# A minibinder against a putative HD phosphohydrolase

The binder covered a mostly helical, largely hydrophobic surface on a putative HD phosphohydrolase family protein, where tryptophans, leucines and alanines were bordered by an arginine on one side and a glutamine on the other. The 63-residue minibinder met this surface with its first two helices and the loop following the second.

Target sequence: MRQMLAALATRGVLTPALALAVWGHDLVYDPRAADNEARSAEVFGAWLAAQGADPALREQVTALILATRHTDPPHTCEEALLVDADLSILGASTSAFDAYDRAIRQEYAHVPWPLYREGRRRVLEGFLERGILYHTPEFALLDVPARLNLRRALQKLH

Starting binder sequence: MRSEIFEKFQDRFLEELEEFFEDLSNSSDDEDQELLRILKRIFRKHFKGNPRLEKILEKFEDR

Structure prediction before any mutation:
């Protein structure tokens, strides 16, 4: 959450809709469900309505939360910014990325190393195989640092 | 049932918001202080009349 908000704010692109969508994206109601983003968009949208939020803002926010499924390419500039901000940790400093990578292992501490290693390897290779990692010019400078971080993380899995 | 869902959601949202504001408020980074200011402005504008949110905003007013 802080990484996404800071990434958007420092680039001068943090809007009310994006800020609220980051919260809606990070609020976990059922982390094991396959439709978490749809559930989050529904509950957060209903809550915004109950608070009297402008209907246009509510519609923007729910569309942005759904964009974090990563099942379709982003359709709007705000969606592309949110998707890129979601991946901004990959292009962080060496120390920030390594802390993030350790936190992932800790979250999956119950998974035996051979299974974790294989699954994590597929995820990291999936990012490196993309022709485009970041969709927006605002995040384009993260591409090289992100690929260096990803390659370093892959080396540790050997 | 709907009231319980909104109550639980609001509790989590406001708790995370307050923790995040606390973290930003304690930071010596100028960018974190600017982020705090931006977020306070957004929440004041769009959530007027939520007394729990207003208490959080008041806690961090002295920045």
């Amino acid at each position: 959450m802080r990484q996404m908000l800071a990434a958007l704010a420092t680039r001068g692109v943090l809007t009310p809709a994006l800020a609220l969508a980051v919260w809606g994206h990070d609020l976990v109601y059922d982390p094991r469900a396959a439709d978490n983003e749809a559930r989050s968009a529904e509950v957060f949208g209903a809550w915004l309505a109950a608070q009297g939020a402008d209907p246009a803002l509510r519609e923007q926010v729910t569309a942005l939360i759904l964009a974090t499924r990563h099942t379709d390419p982003p359709h709007t500039c705000e969606e592309a910014l949110l998707v890129d901000a979601d991946l901004s940790i990959l292009g962080a400093s060496t120390s920030a990325f390594d802390a993030y990578d350790r936190a992932i292992r800790q979250e999956y501490a119950h998974v035996p190393w051979p299974l974790y290693r294989e699954g994590r390897r597929r995820v990291l290779e999936g990012f490196l195989e993309r022709g485009i990692l970041y969709h927006t010019p605002e995040f384009a400078l993260l591409d090289v640092p992100a690929r260096l971080n990803l390659r370093r993380a892959l080396q540790k899995l050997h | 049932m709907r009231s319980e869902i909104f109550e639980k959601f609001q509790d989590r949202f406001l708790e995370e918001l307050e923790e995040f504001f606390e973290d930003l408020s304690n930071s010596s980074d100028d960018e974190d202080q600017e982020l705090l200011r931006i977020l306070k402005r957004i929440f004041r504008k769009h959530f007027k009349g939520n007394p729990r949110l207003e208490k959080i905003l008041e806690k961090f007013e002295d920045r």

All structures and outcomes here were computed, and no affinity was measured. A script chose the mutations, all in the binder, and each design was compared with the working design, the best up to that point.

## The second helix, its loop and the Leu27 edge

The binder with p.Leu39Val was expected to bind about as avidly as the starting design, which stayed in place. In helix 2, Leu39 had only grazed target Leu5, Ala19 and Trp23, while the shorter valine packed against Trp23. Either aliphatic side chain apparently served.

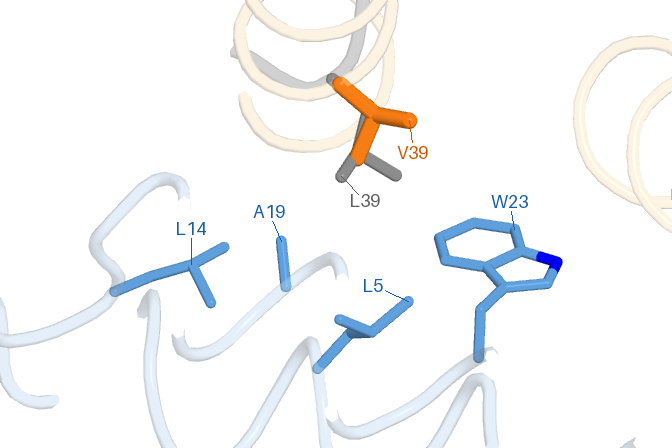
The p.Leu39Val site near target Leu5, Ala19 and Trp23, with the old side chain gray, the new one orange and target residues blue. These views use one predicted model apiece and draw its polar contacts as dashes; the text follows the consensus of the predictions, so the two can differ.

Together, p.Ile5Leu, p.Glu31Pro and p.Phe47Tyr were predicted to reduce affinity and were dropped. Binder Ile5 had brushed target Val43, Glu31 had rested on target Thr10, and Phe47, in the loop, had lain against target Leu20, Trp47, Leu48 and Gln51. The mutant could not be placed reliably on the target. Proline might have disturbed helix 2, or the tyrosine hydroxyl might have suited its greasy surroundings poorly, but neither was tested alone.

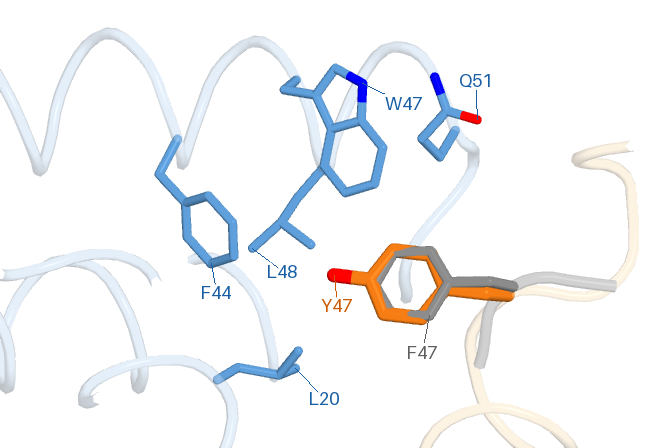
The p.Phe47Tyr site with target Leu20, Trp47, Leu48 and Gln51.

With p.Arg12Lys, the modelled association seemed to hold, and arginine was retained. Both long, basic side chains packed from helix 1 against target Leu27. Lysine also hydrogen-bonded to that residue's backbone, without evident benefit.

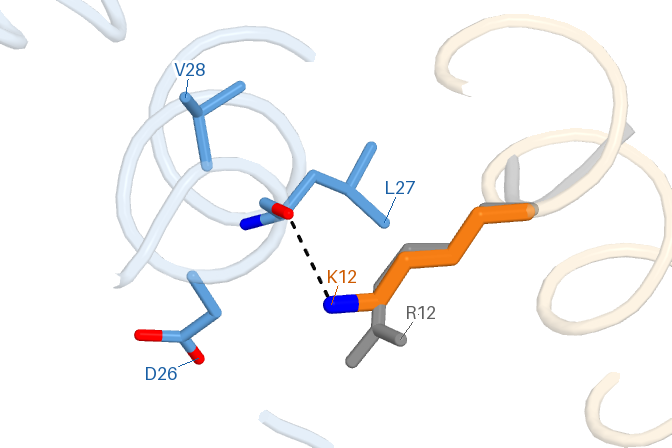
The p.Arg12Lys site beside target Asp26, Leu27 and Val28.

## Around the target's tryptophans

The binder bearing p.Phe20Leu outperformed the working design in the prediction and replaced it. From helix 1, Phe20 had covered target Met1, Arg2, Leu5 and Trp23. Leucine kept only Arg2 and Trp23, while binder His46 gained contact with target Pro16. Perhaps the smaller side chain let the helices settle more comfortably.

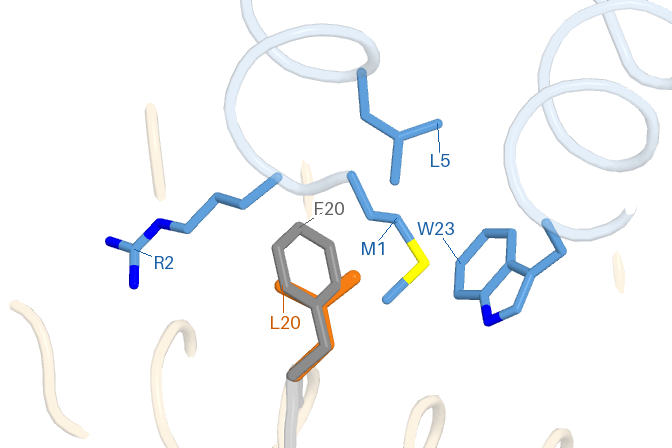
The p.Phe20Leu site among target Met1, Arg2, Leu5 and Trp23.

With p.Phe9Val, computed binding came out about equal, so the working design stood. Valine, in helix 1, kept the ring's contacts with target Val43 and Trp47 but lost Leu27 and Phe44. Binder Phe13 and Glu16 also left target Leu27, while binder Phe6 reached target Ala50 and binder Arg12 hydrogen-bonded to the backbone of target Asp26. These shifts may have offset each other.

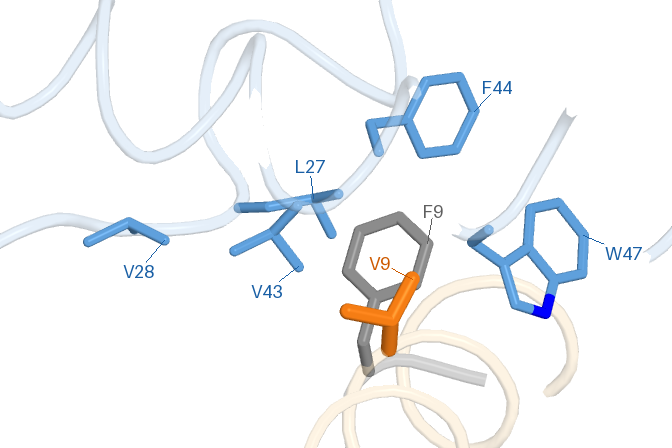
The p.Phe9Val site facing target Leu27, Val43, Phe44 and Trp47.

Applying p.Phe47Leu was expected to strengthen the interaction, and it was carried forward. The loop leucine stayed against target Trp47 and Gln51 but gave up target Leu20 and Leu48, and binder Leu24 picked up target Arg2. Again a leucine did better than a ring while touching less, suggesting that fit mattered more than bulk.

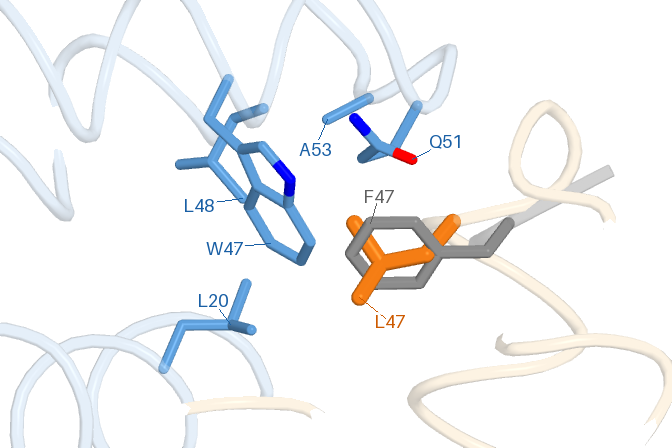
The p.Phe47Leu site with target Leu20, Trp47, Leu48 and Gln51.

The binder with p.Gln10Val, p.Arg12Met and p.Ser27Thr was predicted to bind far less avidly and was discarded. Valine still packed on target Trp47 but could not make glutamine's hydrogen bond to it. Methionine lost the bond that arginine was by then making to the backbone of target Leu27, and scarcely reached that residue. Threonine, in a loop, lost serine's faint contact with target Arg2, from which binder Leu24 also withdrew. The missing hydrogen bonds were a plausible cause, though no mutation was isolated.

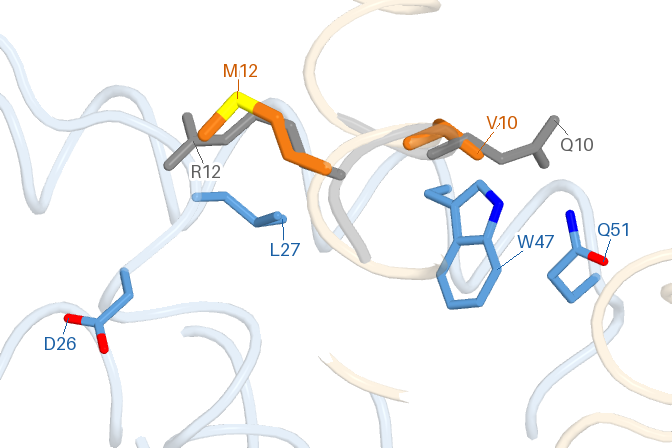
The p.Gln10Val and p.Arg12Met sites near target Leu27 and Trp47.

The combination of p.Phe9Leu, p.Phe13Leu and p.Glu31Asp was rated affinity-enhancing by the calculation and became the working design. Binder Leu9 kept target Leu27 and Trp47, exchanging Val28 and Phe44 for Val43. Binder Leu13 kept target Trp23, Leu27 and Trp47, added Phe44, and hydrogen-bonded to Trp23 through its backbone. Binder Asp31 rested on target Thr10 as glutamate had. The leucines may have let helix 1 nestle better among the target's rings, but the credit belonged to the set.

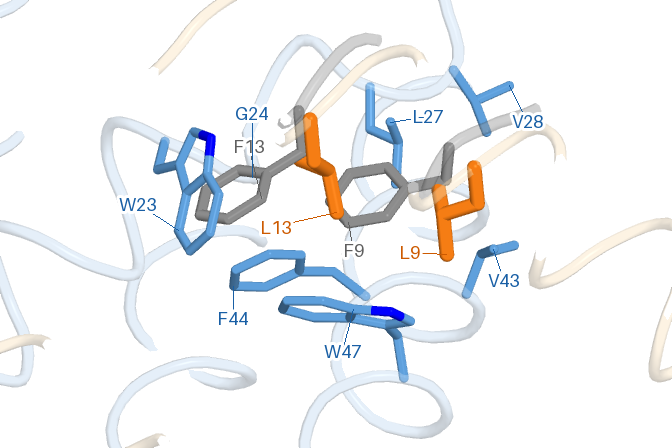
The p.Phe9Leu and p.Phe13Leu sites against target Trp23, Leu27, Val43, Phe44 and Trp47.

## The target's N-terminal helix and the periphery

With p.Glu16Gln, p.Leu24Arg and p.Leu35Gln, the modelled association deteriorated sharply, and none was kept. Binder position 16 remained marginal, near target Met1 and Trp23. Binder Leu24 had packed on target Arg2, whereas arginine hardly touched it, and the salt bridge from binder Asp32 to Arg2 disappeared. In helix 2, Gln35 shifted from leucine's seat on target Leu5 and Ala6 to Ala6 and Ala9. Charge repulsion and a polar group on a hydrophobic patch could both have contributed.

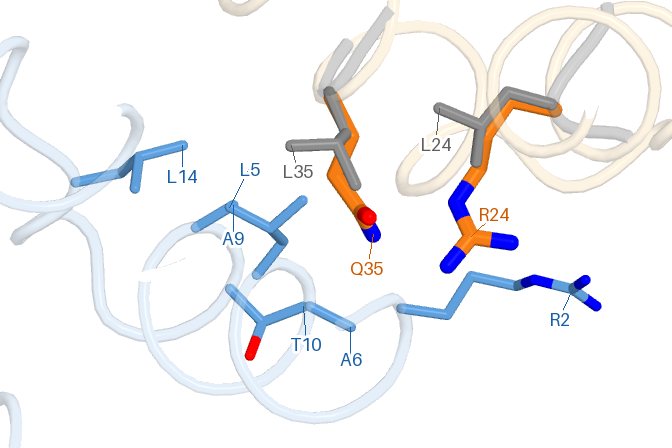
The p.Leu24Arg and p.Leu35Gln sites along target Arg2, Leu5, Ala6 and Ala9.

The binder bearing p.Ile38Gln performed like the working design in the prediction and was not adopted. Isoleucine in helix 2 had skimmed target Leu14, and glutamine only skimmed target Ala9 and Leu14, so little packing seemed to be at stake.

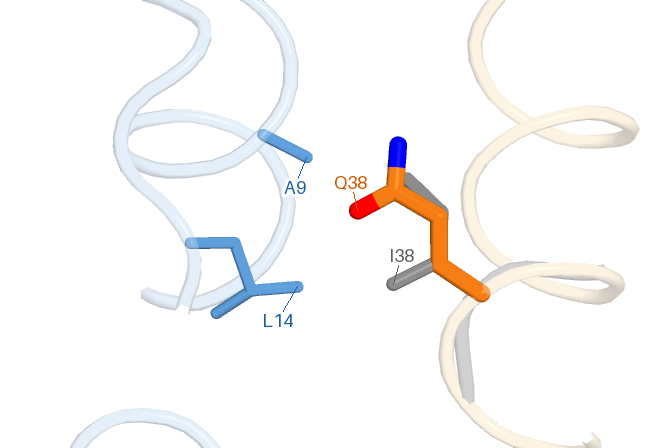
The p.Ile38Gln site near target Ala9 and Leu14.

With p.Ile56Val, computed binding again came out about equal, leaving the working design unchanged. Neither side chain, in helix 3, made lasting contact with the target. Binder Leu14 slipped off target Trp23 at no apparent cost.

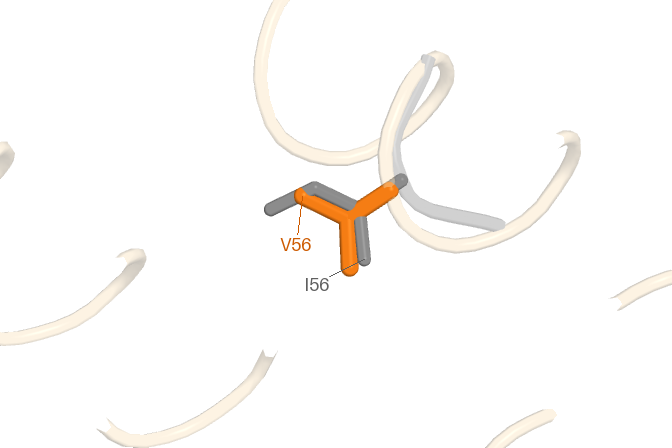
The p.Ile56Val site, with no target residue close enough to be drawn.

On applying p.Leu14Trp, the interaction was expected to persist much as before, and leucine stayed. The indole in helix 1 reached target Trp47 as well as leucine's partner, Trp23, and binder Ile42 gained target Ala19. However, binder Phe6 lost target Ala46 and Ala50, and binder Leu9 lost target Val43. The added bulk appeared merely to redistribute the packing.

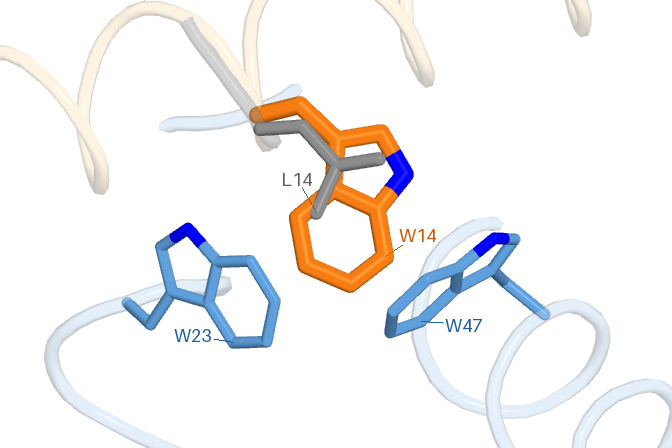
The p.Leu14Trp site beside target Trp23 and Trp47.

The binder with p.Asp23Glu, p.Ile38Gln and p.Phe43Ile was predicted to bind more avidly and took over as the working design. In helix 1, the longer Glu23 formed a salt bridge with target Arg2, which aspartate had barely reached. Binder Gln38 now packed on target Leu14 and hydrogen-bonded to its backbone. In helix 2, Ile43 abandoned the ring's contacts with target Leu20 and Trp23, while binder Lys48 gained a main-chain hydrogen bond with target Gln51. The salt bridge was an attractive explanation, but only the glutamine had been tried alone, and it had been neutral.

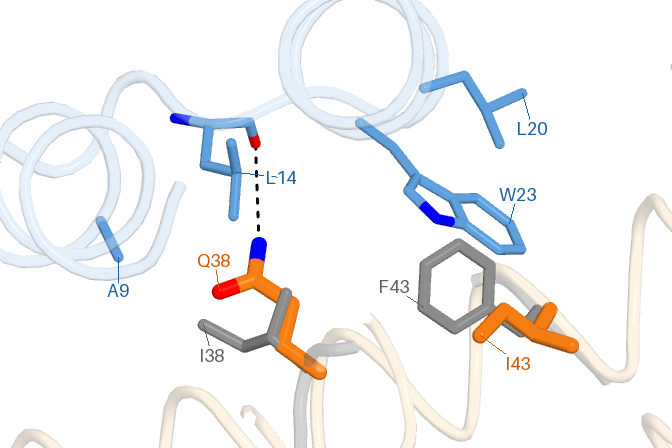
The p.Ile38Gln and p.Phe43Ile sites with target Ala9, Leu14, Leu20 and Trp23.

Together, p.Leu9Ala, p.Ser27Asn and p.Leu35Lys were predicted to reduce affinity severely and were set aside. Alanine kept target Leu27 but fell short of Val43, and asparagine lost serine's slight touch on target Arg2. Lysine left target Leu5 and Ala6 for Ala9, while binder Asp31 and Gln38 lost their packing on target Thr10 and Leu14, respectively. Helix 2 may have lost a hydrophobic anchor, although the alanine could also have mattered.

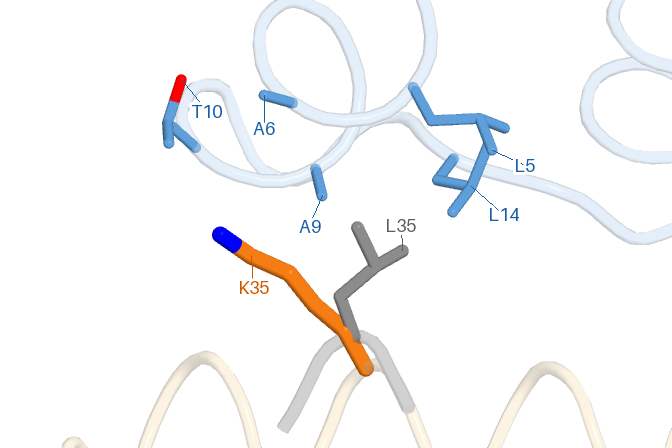
The p.Leu35Lys site by target Leu5, Ala6, Ala9 and Thr10.

## The flanks of target Trp47

With p.Leu9Val, the modelled association seemed to hold, and the working design remained. Valine packed on target Leu27 and Val43 just as leucine had, consistent with its earlier tolerance here.

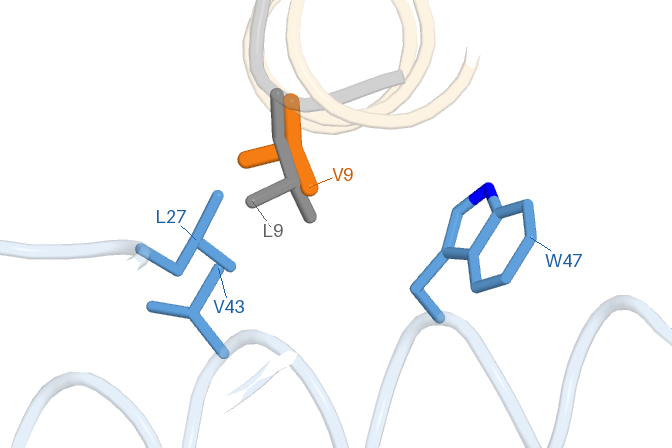
The p.Leu9Val site near target Leu27, Val43 and Trp47.

The binder bearing p.Gln10Thr was computed to perform like the working design, which kept its glutamine. Threonine lost the packing on target Trp47 but preserved the hydrogen bond, which the similarly shaped valine had lacked, hinting that the polar group was what counted. Binder Gln38 also let go of target Leu14 without a clear penalty.

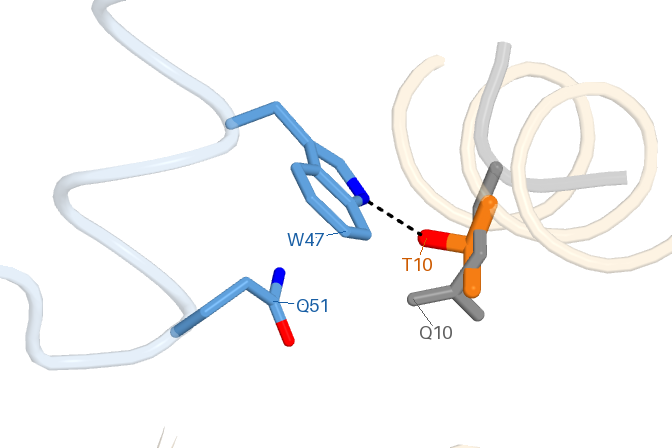
The p.Gln10Thr site next to target Trp47 and Gln51.

With p.Phe6Ala, predicted binding came out about equal, and the mutation was not taken up. The ring, early in helix 1, had packed on target Ala46 and Trp47, whereas alanine had no stable partner. That packing apparently contributed little.

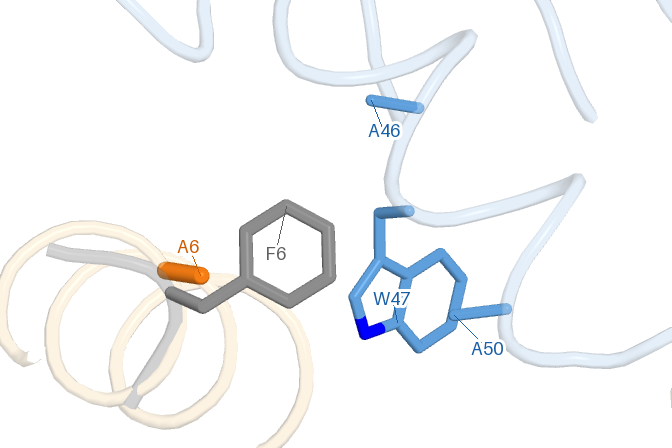
The p.Phe6Ala site with target Ala46, Trp47 and Ala50.

Applying p.Leu35His, p.Gln38Met and p.Leu47Phe was expected to weaken the interaction greatly, and the set was rejected. Binder Leu35 had sat on target Leu5 and Ala6, Gln38 on target Leu14, and Leu47 on target Trp23, Trp47 and Gln51. No trustworthy pose emerged, so new contacts could not explain the result. The design did, however, reverse a favorable mutation and again put a polar residue at binder position 35.

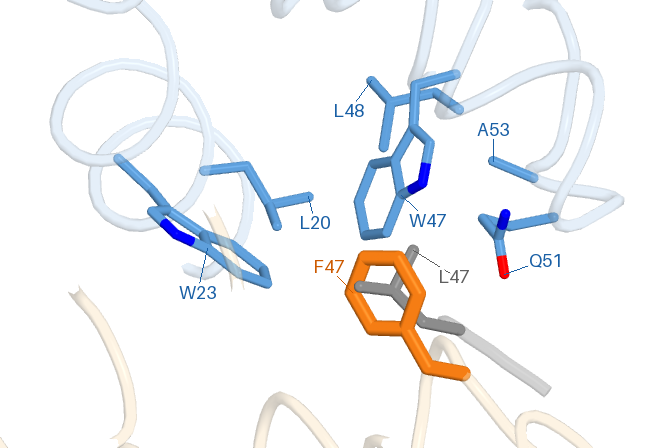
The p.Leu47Phe site among target Leu20, Trp23, Trp47 and Gln51.

## The assembled interface

The best design overall carried p.Phe9Leu, p.Phe13Leu, p.Phe20Leu, p.Asp23Glu, p.Glu31Asp, p.Ile38Gln, p.Phe43Ile and p.Phe47Leu. It was predicted to bind far better than the start, with a confidently modelled interface.

Final binder sequence: MRSEIFEKLQDRLLEELEELFEELSNSSDDDDQELLRQLKRIIRKHLKGNPRLEKILEKFEDR

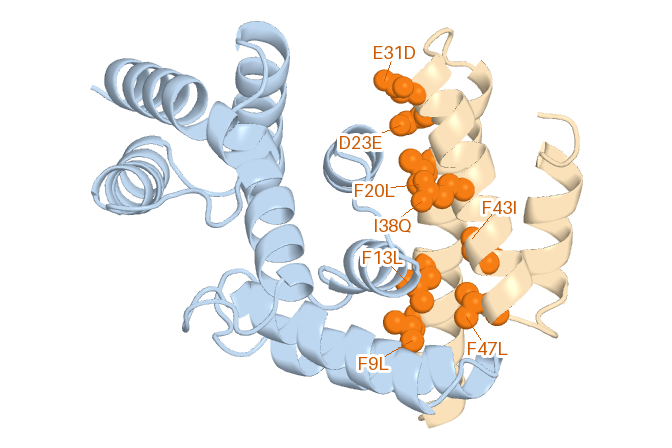
The final complex, with the target pale blue, the binder pale orange and side chains that differ from the start as orange spheres.

The predictions favored moderately sized aliphatic side chains around target Trp23 and Trp47. Leucine beat phenylalanine at binder positions 20 and 47 individually, and at 13 within a set. Binder position 9 accepted leucine or valine, and position 10 suited a polar residue able to hydrogen-bond with target Trp47. Neither a ring at binder position 6 nor extra bulk at 14 offered a clear advantage.

At the target's N-terminal helix, the predictions favored acidic residues at binder positions 23 and 32 for target Arg2, with leucines at 24 and 35 covering Arg2, Leu5 and Ala6. They argued against polar or charged residues at binder position 35, a positive charge at 24, and removing the hydrogen-bonding groups at 10 and 12, although each of these warnings came from designs with several mutations.